# Antibody Fv variants against a sigma-70 region 4 domain protein

The target was an RNA polymerase sigma-70 region 4 domain-containing protein from Candidatus Blackburnbacteria.

Target sequence: MNQVDLAALTIYHDLITTLRERGYTEAESAEIFANLTAQAEMEVVEELISKLTDEQLAKLRDLPENATGEEIASHMGIDGEEVDSVRAQKVTQLLSELAPVIDAGDDQTV

Starting Fv, with the heavy chain (HC) and light chain (LC) each numbered sequentially: VH: EVQLVESGGGLVKPGGSLKLSCAASGFTFSRYSMSWVRQTPEKRLEWVAMIVYDGSEKYYPDSVKGRFTISRDNAKNTLYLQMSSLRSEDTAMYYCARVGILYKLGYWGQGTLVTVSA VL: DIQMTQSPASQSASLGESVTITCLASQTIGMQLAWYQQKPGKSPQLLIYAASTLADGVPSRFSGSGSGTKFSFKISSLQAEDFVSYYCQQLASYPFTFGGGTKLEIK

Predicted structure:
Amino acid sequence: MNQVDLAALTIYHDLITTLRERGYTEAESAEIFANLTAQAEMEVVEELISKLTDEQLAKLRDLPENATGEEIASHMGIDGEEVDSVRAQKVTQLLSELAPVIDAGDDQTV
Amino acid sequence: EVQLVESGGGLVKPGGSLKLSCAASGFTFSRYSMSWVRQTPEKRLEWVAMIVYDGSEKYYPDSVKGRFTISRDNAKNTLYLQMSSLRSEDTAMYYCARVGILYKLGYWGQGTLVTVSA
Amino acid sequence: DIQMTQSPASQSASLGESVTITCLASQTIGMQLAWYQQKPGKSPQLLIYAASTLADGVPSRFSGSGSGTKFSFKISSLQAEDFVSYYCQQLASYPFTFGGGTKLEIK
């Protein structure tokens, strides 16, 4: 596992830890985590696809519709470090949408 | 509004002890990890300690491990730093800070000055 | 421990110019880097976390980029209040080390 993969795992671990601290239930935390990871993977795939030529896009027909960013990158010969970097960027962007809510937890009590 | 107010700084001789306090208000203190960061006279920032929301885990750099103890009283909304075996290199402005998601330090107190001098 | 090498230590610039400050980590920290501003006599204030995410209320003229070991912080269209000190901090592993700081001075 390269260093960028480890960094992404650290970001997810920190999110789960923070949700527990803020008093989110296990069910709420699981839903937030599942939605974040699903959205992040979709955005990784979209970013990788946006960089492809028409010839490279044609080659994607050999992959299932739910291929991961790693599967797409491997199929196209894209550097795994690039995929991991894109994933970290997308996770960070999505966390920016959650951070005001999560870190304003005292605003969630009525 | 989030407010953090440090106190307890002062002049102390090498080998001495001092306990810093940080009074927290404007947020649910018991739901946030807290940290101490110090700034030396040379203006270097040094992370000093962190304590998780319920006090169950504490973290220190090697430079203060065994000499400093971070603690919290969630009933009093107060963070503490017990310092012992103080050295001249511990002279600094000591800040408390609230730890957010991804360990970001979004809220800091005004600081309390600790001077260790013979 | 992860060493954070911040450069330059000081930088002169004029109002309206842009400046870039760099932090290098001794090993990968992914994107777990924060940038702080410190005005004289005040505590540090968070500007950016996760390498590129602006903290709440921070003007858009501040930006950050990078991942792995090399990170940049940029101020576009410098305002008078921006001529203060800046610090990076890695948040990937204990101890959470800071860069040495950059003092930005008006030319």
């Amino acid at each position: 596992m390269n260093q960028v993969d480890l960094a992404a795992l650290t970001i997810y671990h920190d999110l789960i830890t923070t949700l527990r601290e803020r008093g989110y239930t296990e069910a709420e935390s699981a839903e937030i985590f599942a939605n974040l990871t699903a959205q992040a993977e979709m955005e990784v795939v979209e970013e990788l696809i946006s960089k492809l030529t028409d010839e490279q896009l044609a080659k994607l027909r050999d992959l299932p519709e739910n291929a991961t960013g790693e599967e797409i990158a491997s199929h196209m010969g894209i550097d795994g470090e690039e995929v991991d970097s894109v994933r970290a960027q997308k996770v960070t962007q999505l966390l920016s949408e959650l951070a005001p809510v999560i870190d304003a937890g005292d605003d969630q009590t009525v | 509004e989030v407010q953090l107010v440090e106190s307890g700084g002062g002049l102390v001789k090498p080998g001495g002890s001092l306990k810093l306090s940080c009074a927290a208000s404007g947020f649910t203190f018991s739901r946030y990890s807290m940290s101490w960061v110090r700034q030396t006279p040379e203006k270097r920032l040094e992370w000093v300690a962190m304590i998780v929301y319920d006090g169950s885990e504490k973290y220190y750099p090697d430079s203060v491990k065994g000499r400093f103890t971070i603690s919290r009283d969630n009933a009093k909304n107060t963070l503490y730093l017990q310092m012992s075996s103080l050295r001249s290199e511990d002279t600094a402005m000591y800040y408390c800070a609230r730890v957010g998601i991804l360990y970001k330090l979004g809220y800091w107190g005004q600081g309390t000055l600790v001077t260790v001098s013979a | 421990d992860i060493q954070m090498t911040q450069s330059p230590a000081s930088q002169s610039a004029s109002l309206g110019e842009s400046v870039t400050i760099t932090c290098l980590a001794s090993q990968t920290i992914g994107m777990q880097l924060a940038w702080y501003q410190q005005k004289p006599g005040k505590s540090p204030q968070l500007l950016i976390y996760a390498a590129s995410t602006l903290a709440d209320g921070v003007p858009s003229r501040f930006s950050g980029s990078g991942s792995g070991t090399k990170f940049s912080f940029k101020i576009s269209s410098l305002q008078a209040e921006d001529f203060v000190s800046y610090y990076c901090q890695q948040l990937a592993s204990y101890p959470f080390t800071f860069g040495g700081g950059t003092k930005l001075e008006i030319k």

Every structure and effect described here was computed, not measured.

## HC L102S

HC L102, in CDR-H3, packed against L95 on a target helix. The change to serine is best thought of as a large downgrade to predicted binding.

The variant had no reliably modelled pose. Serine is small and polar, so it probably could not replace the nonpolar contact between the two leucines. The starting design remained the incumbent.

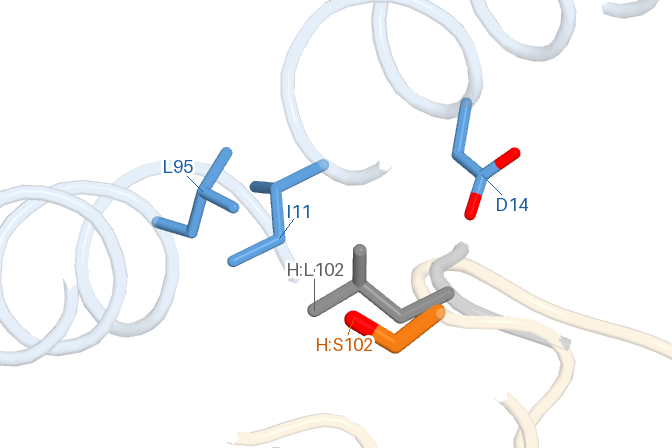
HC L102S laid onto the incumbent's pose, with the old side chain in gray, the new one in orange, and target I11, D14 and L95 in blue. Only one of the repeated predictions is pictured each time, with dashes for its possible hydrogen bonds; only those that persist from model to model count as bonds in the text.

## HC Y53R

The ring of HC Y53, in CDR-H2, lay against target E21. With arginine there, the binder was predicted to be a far weaker hit than the incumbent.

The model could not place the variant with confidence. Although arginine can pair with glutamate, the target also carries R20 and R22 here, and a long cation may have suited neither the space nor those neighbors. The edit was dropped.

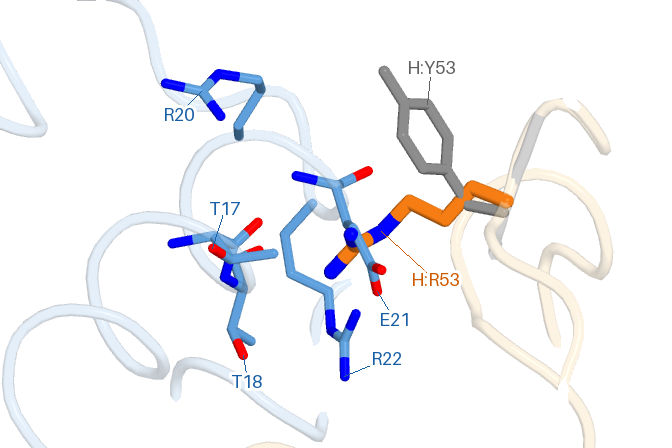
HC Y53R superimposed on the incumbent's pose, beside target R20, E21 and R22.

## HC Y32H

HC Y32, in CDR-H1, rested on target R22. The computed effect of histidine on binding was essentially null.

The new ring still met R22 and added a hydrogen bond to target D106. HC E1 and G26 formed backbone hydrogen bonds with target Q108, and HC V2 touched target D107, while HC S33 lost its backbone bond to target E21. Gains and losses may have offset each other, and the incumbent stayed.

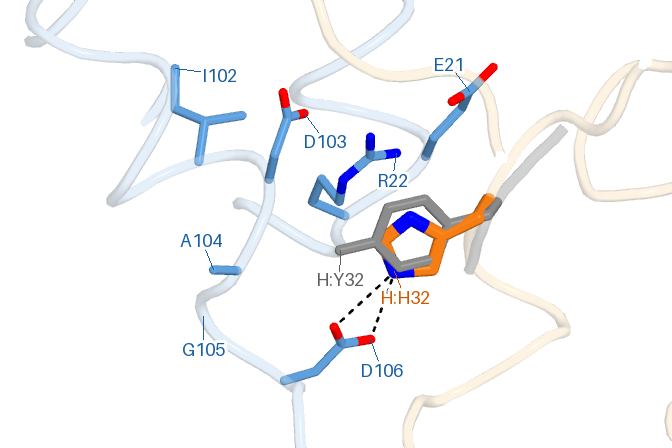
HC Y32H with target E21, R22, D103 and D106.

## HC Y32V

This variant put valine in place of the same tyrosine on target R22. The thing to know about HC Y32V is that it greatly weakened the predicted interaction.

No dependable pose emerged. Since histidine had been tolerated, the likely requirement was a flat ring to lie against the arginine, which a short, branched valine cannot supply. Tyrosine was retained.

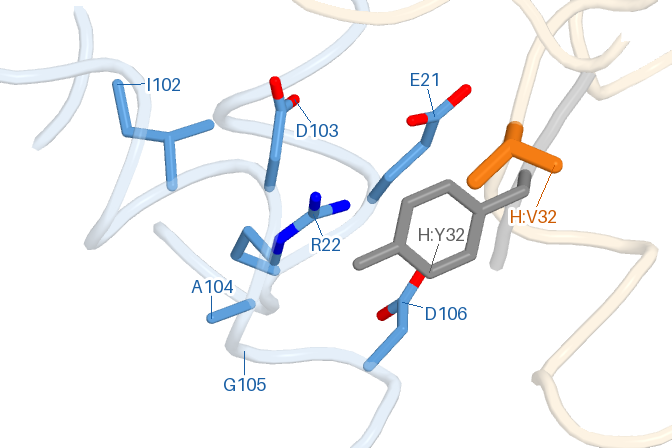
HC Y32V among target E21, R22, I102 and D103.

## HC Y53A

Here the HC Y53 ring, which contacted target E21, was cut back to a methyl group. According to the structural model, the edit increased binding.

Alanine still touched E21 and now made a backbone hydrogen bond to it. Elsewhere, HC L102 extended its packing to target T92 and S96. Taken with the arginine result, this suggested that a small residue let the loop settle more closely. HC Y53A became the incumbent.

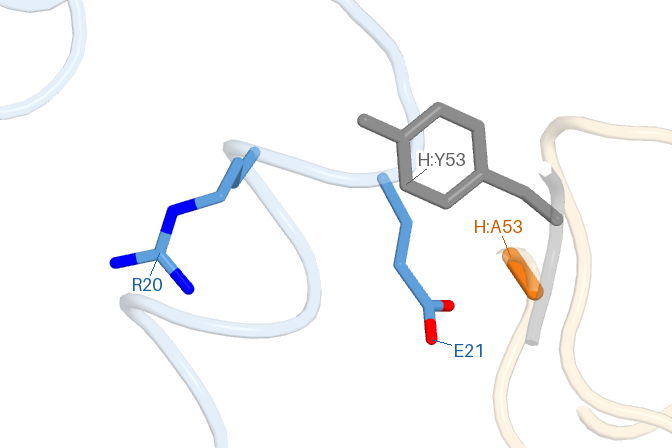
HC Y53A next to target R20 and E21.

## HC R31T/Y103L

HC R31, in CDR-H1, lay against target E21 and R22 and bonded to R22 through the backbone. HC Y103, in CDR-H3, both packed on and hydrogen-bonded to target D14. Replacing them with threonine and leucine amounted to a downgrade in predicted binding.

Threonine kept only the backbone bond. Leucine still touched D14 but had no hydroxyl to offer its carboxylate. Either loss could have mattered, and neither edit was carried forward.

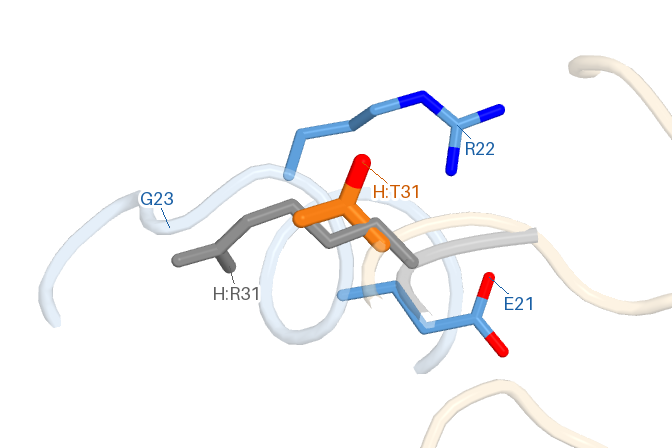
HC R31T, from the double variant, with target E21, R22 and G23.

## LC M31Q

LC M31, in CDR-L1, lay across target Q89, T92 and Q93. The glutamine variant was modelled as a weaker hit than the incumbent.

Glutamine kept those contacts and added a hydrogen bond to Q93, while LC S67 gained one to target Q89. HC L102, however, lost touch with target T92. Exposed hydrogen bonds often gain little over bonds to water, so methionine's nonpolar packing may have been worth more. Methionine stayed.

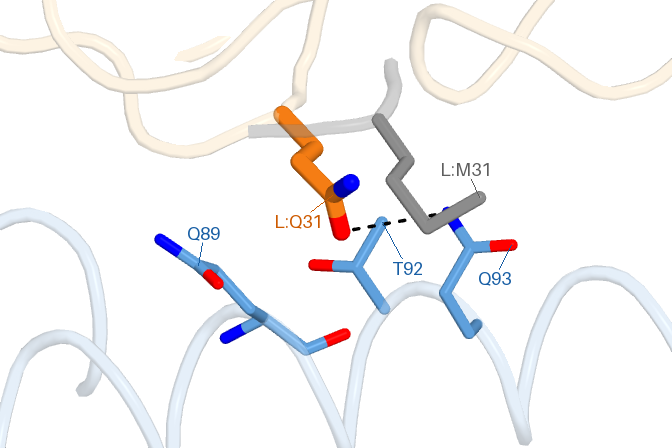
HC-partner chain edit LC M31Q against target Q89, T92 and Q93.

## LC Y49K/D56P

The framework residue LC Y49 sat against target S96 and A99, whereas LC D56, in CDR-L2, had no consistent target contact. The predicted effect of lysine and proline together was strongly unfavorable.

The pose became uncertain. Lysine may have brought a charge against an uncharged patch, or proline may have distorted the loop; the variant could not separate these causes. Both edits were discarded.

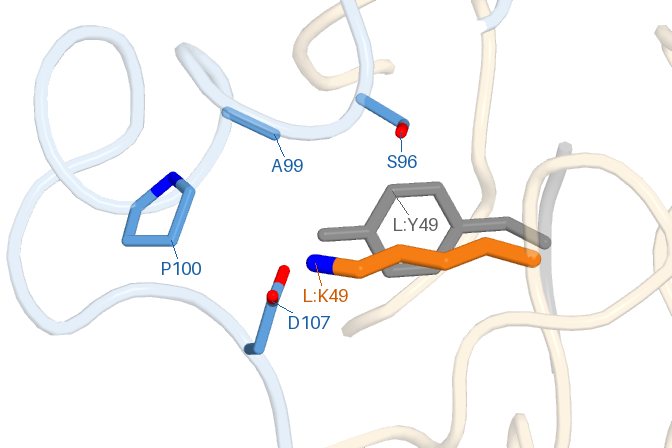
LC Y49K, from the double variant, overlaid on the incumbent's pose near target S96, A99 and P100.

## HC L102Y

In the incumbent, HC L102 touched target T92, L95 and S96. The point to note about tyrosine here is that it weakened the computed interaction.

The pose shifted. Tyrosine kept the L95 contact, made a backbone hydrogen bond to target D14 and bonded to the backbone of T92. HC R31 gained a salt bridge with target D106, but LC Y49 came off S96. The ring was probably too bulky for the space that leucine filled, and the incumbent stood.

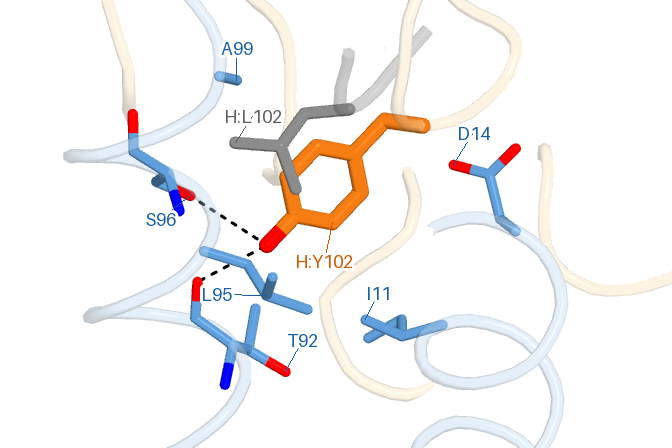
HC L102Y with target D14, T92, L95 and S96.

## HC Y32E/LC D56E

Glutamate replaced both HC Y32, on target R22, and LC D56, which had no regular partner on the target. In the structural model, the pair sharply decreased binding.

No trustworthy pose was found. Loss of the ring at HC 32 would fit the valine result, and an acid there might be repelled by target D103 and D106. A contribution from the LC edit could not be excluded. Neither was kept.

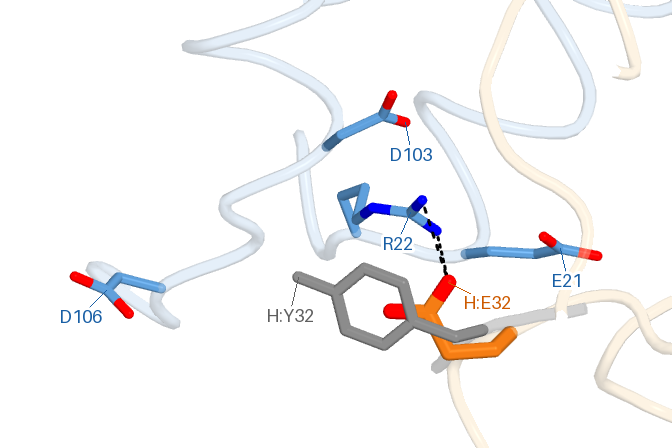
HC Y32E, from the double variant, with target R22, D103 and D106.

## HC A53K/L102E

HC A53 touched target E21 and bonded to it through the backbone, while HC L102 covered target T92, L95 and S96. Introducing lysine and glutamate can be regarded as a major downgrade to expected binding.

The model settled on no convincing arrangement. Lysine resembled the long cation already tried at HC 53, and glutamate put a charge where leucine had met leucine. Either might have been enough, and the incumbent was unchanged.

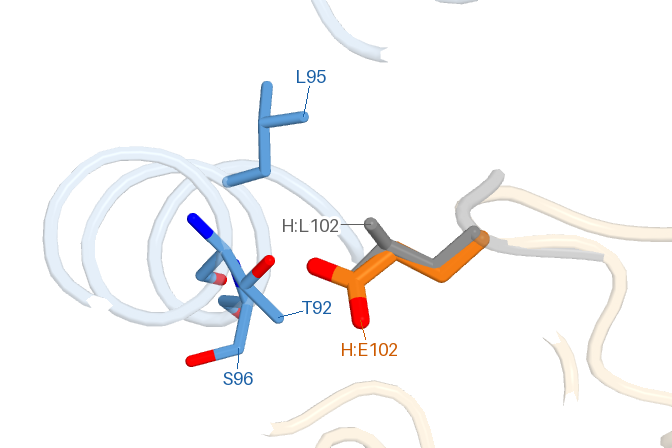
HC L102E, from the double variant, placed on the incumbent's pose by target T92, L95 and S96.

## HC L102T/LC T53N

Threonine replaced HC L102 on target T92, L95 and S96. Asparagine replaced LC T53, a CDR-L2 residue that packed against and hydrogen-bonded to S96. This binder was a weaker predicted hit than the incumbent.

HC T102 packed only on L95 and made a backbone bond to target D14, while LC N53 merely grazed target Q93 and S96. HC Y103 lost its hydrogen bond to D14. New bonds from LC S67 to target Q89 and from the LC A92 backbone to target T10 apparently did not make up for the thinner packing. Both edits were dropped, their separate effects unknown.

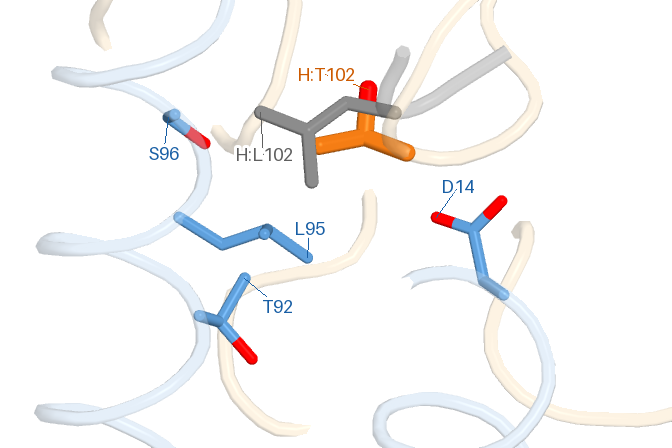
HC L102T, from the double variant, with target D14, T92, L95 and S96.

## HC I101N

HC I101, in CDR-H3, nestled among target T18, A99, I102 and D103 and made a backbone hydrogen bond to D103. Asparagine had a markedly unfavorable computed effect on binding.

Its pose could not be established. The amide may have been poorly accommodated in a partly nonpolar site that had held a β-branched side chain. Isoleucine remained.

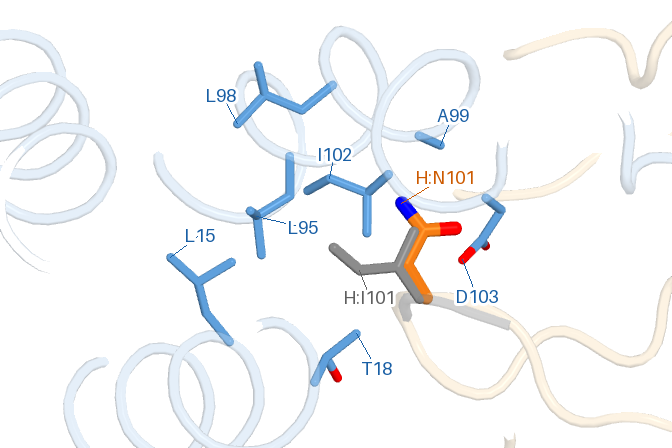
HC I101N superimposed on the incumbent's pose, among target T18, A99, I102 and D103.

## LC Y49L

This variant exchanged LC Y49, on target S96 and A99, for leucine. What matters about the edit is that it strengthened the predicted interaction.

Leucine kept the S96 contact and gave up A99, while the neighboring LC A50 came to rest on target T92. A smaller, uncharged side chain may have let the LC approach this helix more closely. The variant became the incumbent, with HC Y53A retained.

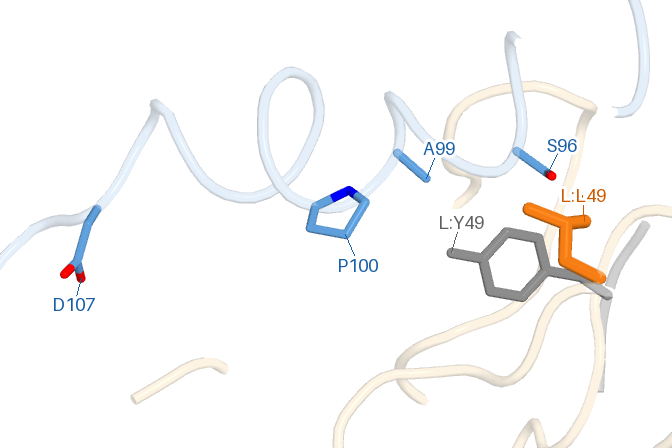
LC Y49L beside target S96, A99 and P100.

## HC Y32H/I101T

HC Y32 now touched target R22 and D103. HC I101 contacted target T18, L95, A99, I102 and D103, with a backbone bond to D103. According to the model, histidine and threonine together increased binding.

Histidine stayed on R22 and hydrogen-bonded to target D107. Threonine packed only on A99 but added a side-chain hydrogen bond to D103 alongside the backbone one. HC V99 also gained a backbone bond to R22.

Unlike asparagine, threonine preserves β-branching, which may have held its hydroxyl in a useful position. Histidine alone had been neutral in an earlier background, but threonine was never tried alone, so the gain belonged to the pair. Both edits entered the incumbent.

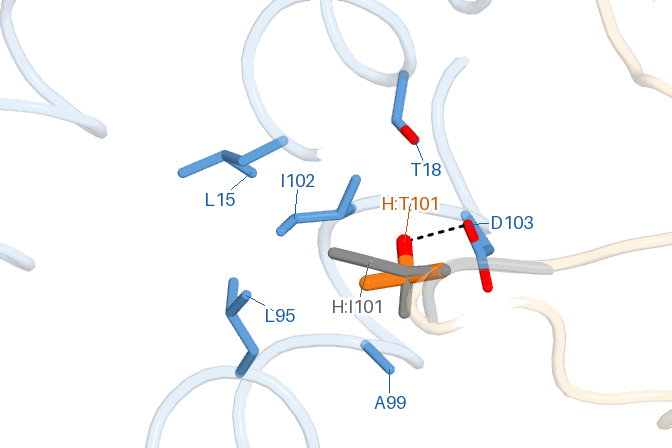
HC I101T, from the double variant, with target T18, A99, I102 and D103.

## HC S33E

HC S33, in CDR-H1, hydrogen-bonded to target E21. Glutamate there is best seen as a neutral edit for predicted binding.

It lay against E21, bringing like charges together, and HC V99 lost its backbone bond to target R22. Meanwhile HC E1 made backbone bonds with target Q108 and V110, and HC V2 touched target D107. These distant contacts did not clearly explain why the repulsion was tolerated. Serine was kept.

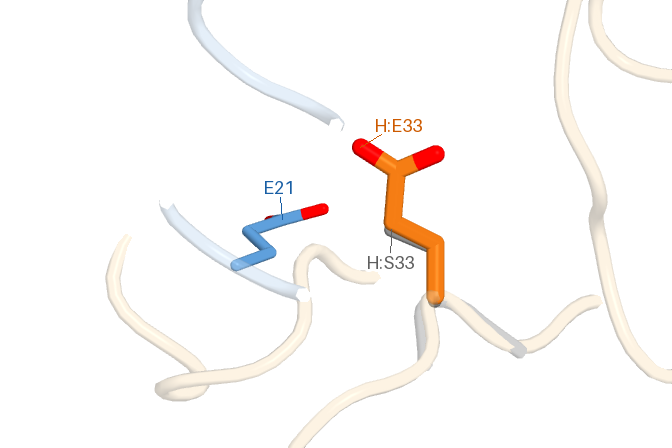
HC S33E facing target E21.

## The resulting design

The best design combined HC Y32H/Y53A/I101T with LC Y49L. Its interface was confidently modelled, and its predicted binding was far better than that of the starting Fv.

Final sequence: VH: EVQLVESGGGLVKPGGSLKLSCAASGFTFSRHSMSWVRQTPEKRLEWVAMIVADGSEKYYPDSVKGRFTISRDNAKNTLYLQMSSLRSEDTAMYYCARVGTLYKLGYWGQGTLVTVSA VL: DIQMTQSPASQSASLGESVTITCLASQTIGMQLAWYQQKPGKSPQLLILAASTLADGVPSRFSGSGSGTKFSFKISSLQAEDFVSYYCQQLASYPFTFGGGTKLEIK

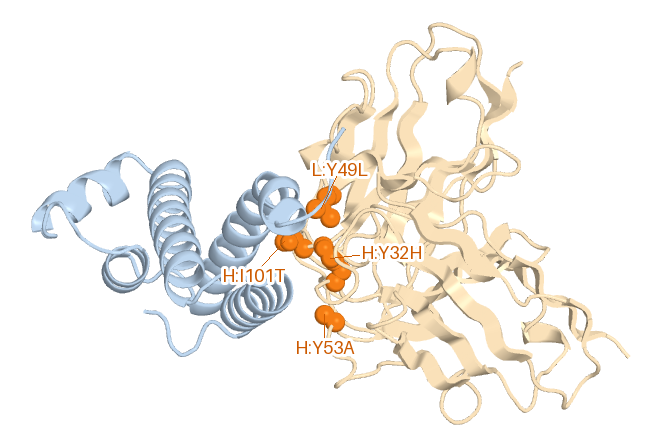
The final complex, with the target in pale blue, the binder in pale orange and the side chains that differ from the start as orange spheres.

## What the predictions favored

Along the target helix bearing Q89, T92, L95 and S96, the predictions favored moderately sized nonpolar side chains: leucine at HC 102 and LC 49, and methionine at LC 31. Around target E21 and R22, they favored a small residue at HC 53 and a ring at HC 32.

The target's acidic residues were met by hydrogen-bond donors and cations. HC T101 and K104 engaged target D103, HC H32 and R98 engaged D107, HC R31 paired with D106, and HC Y103 bonded to D14. Not all of these were tested individually. At HC 101, a β-branched residue appeared to suit the site, with threonine supported only alongside HC H32.

The predictions argued against long cations at HC 53, removal of the ring at HC 32, asparagine at HC 101, and polar or oversized replacements for HC L102. Extra hydrogen bonds were no guarantee of better modelled binding, and two of the three advances came from replacing a tyrosine with something smaller.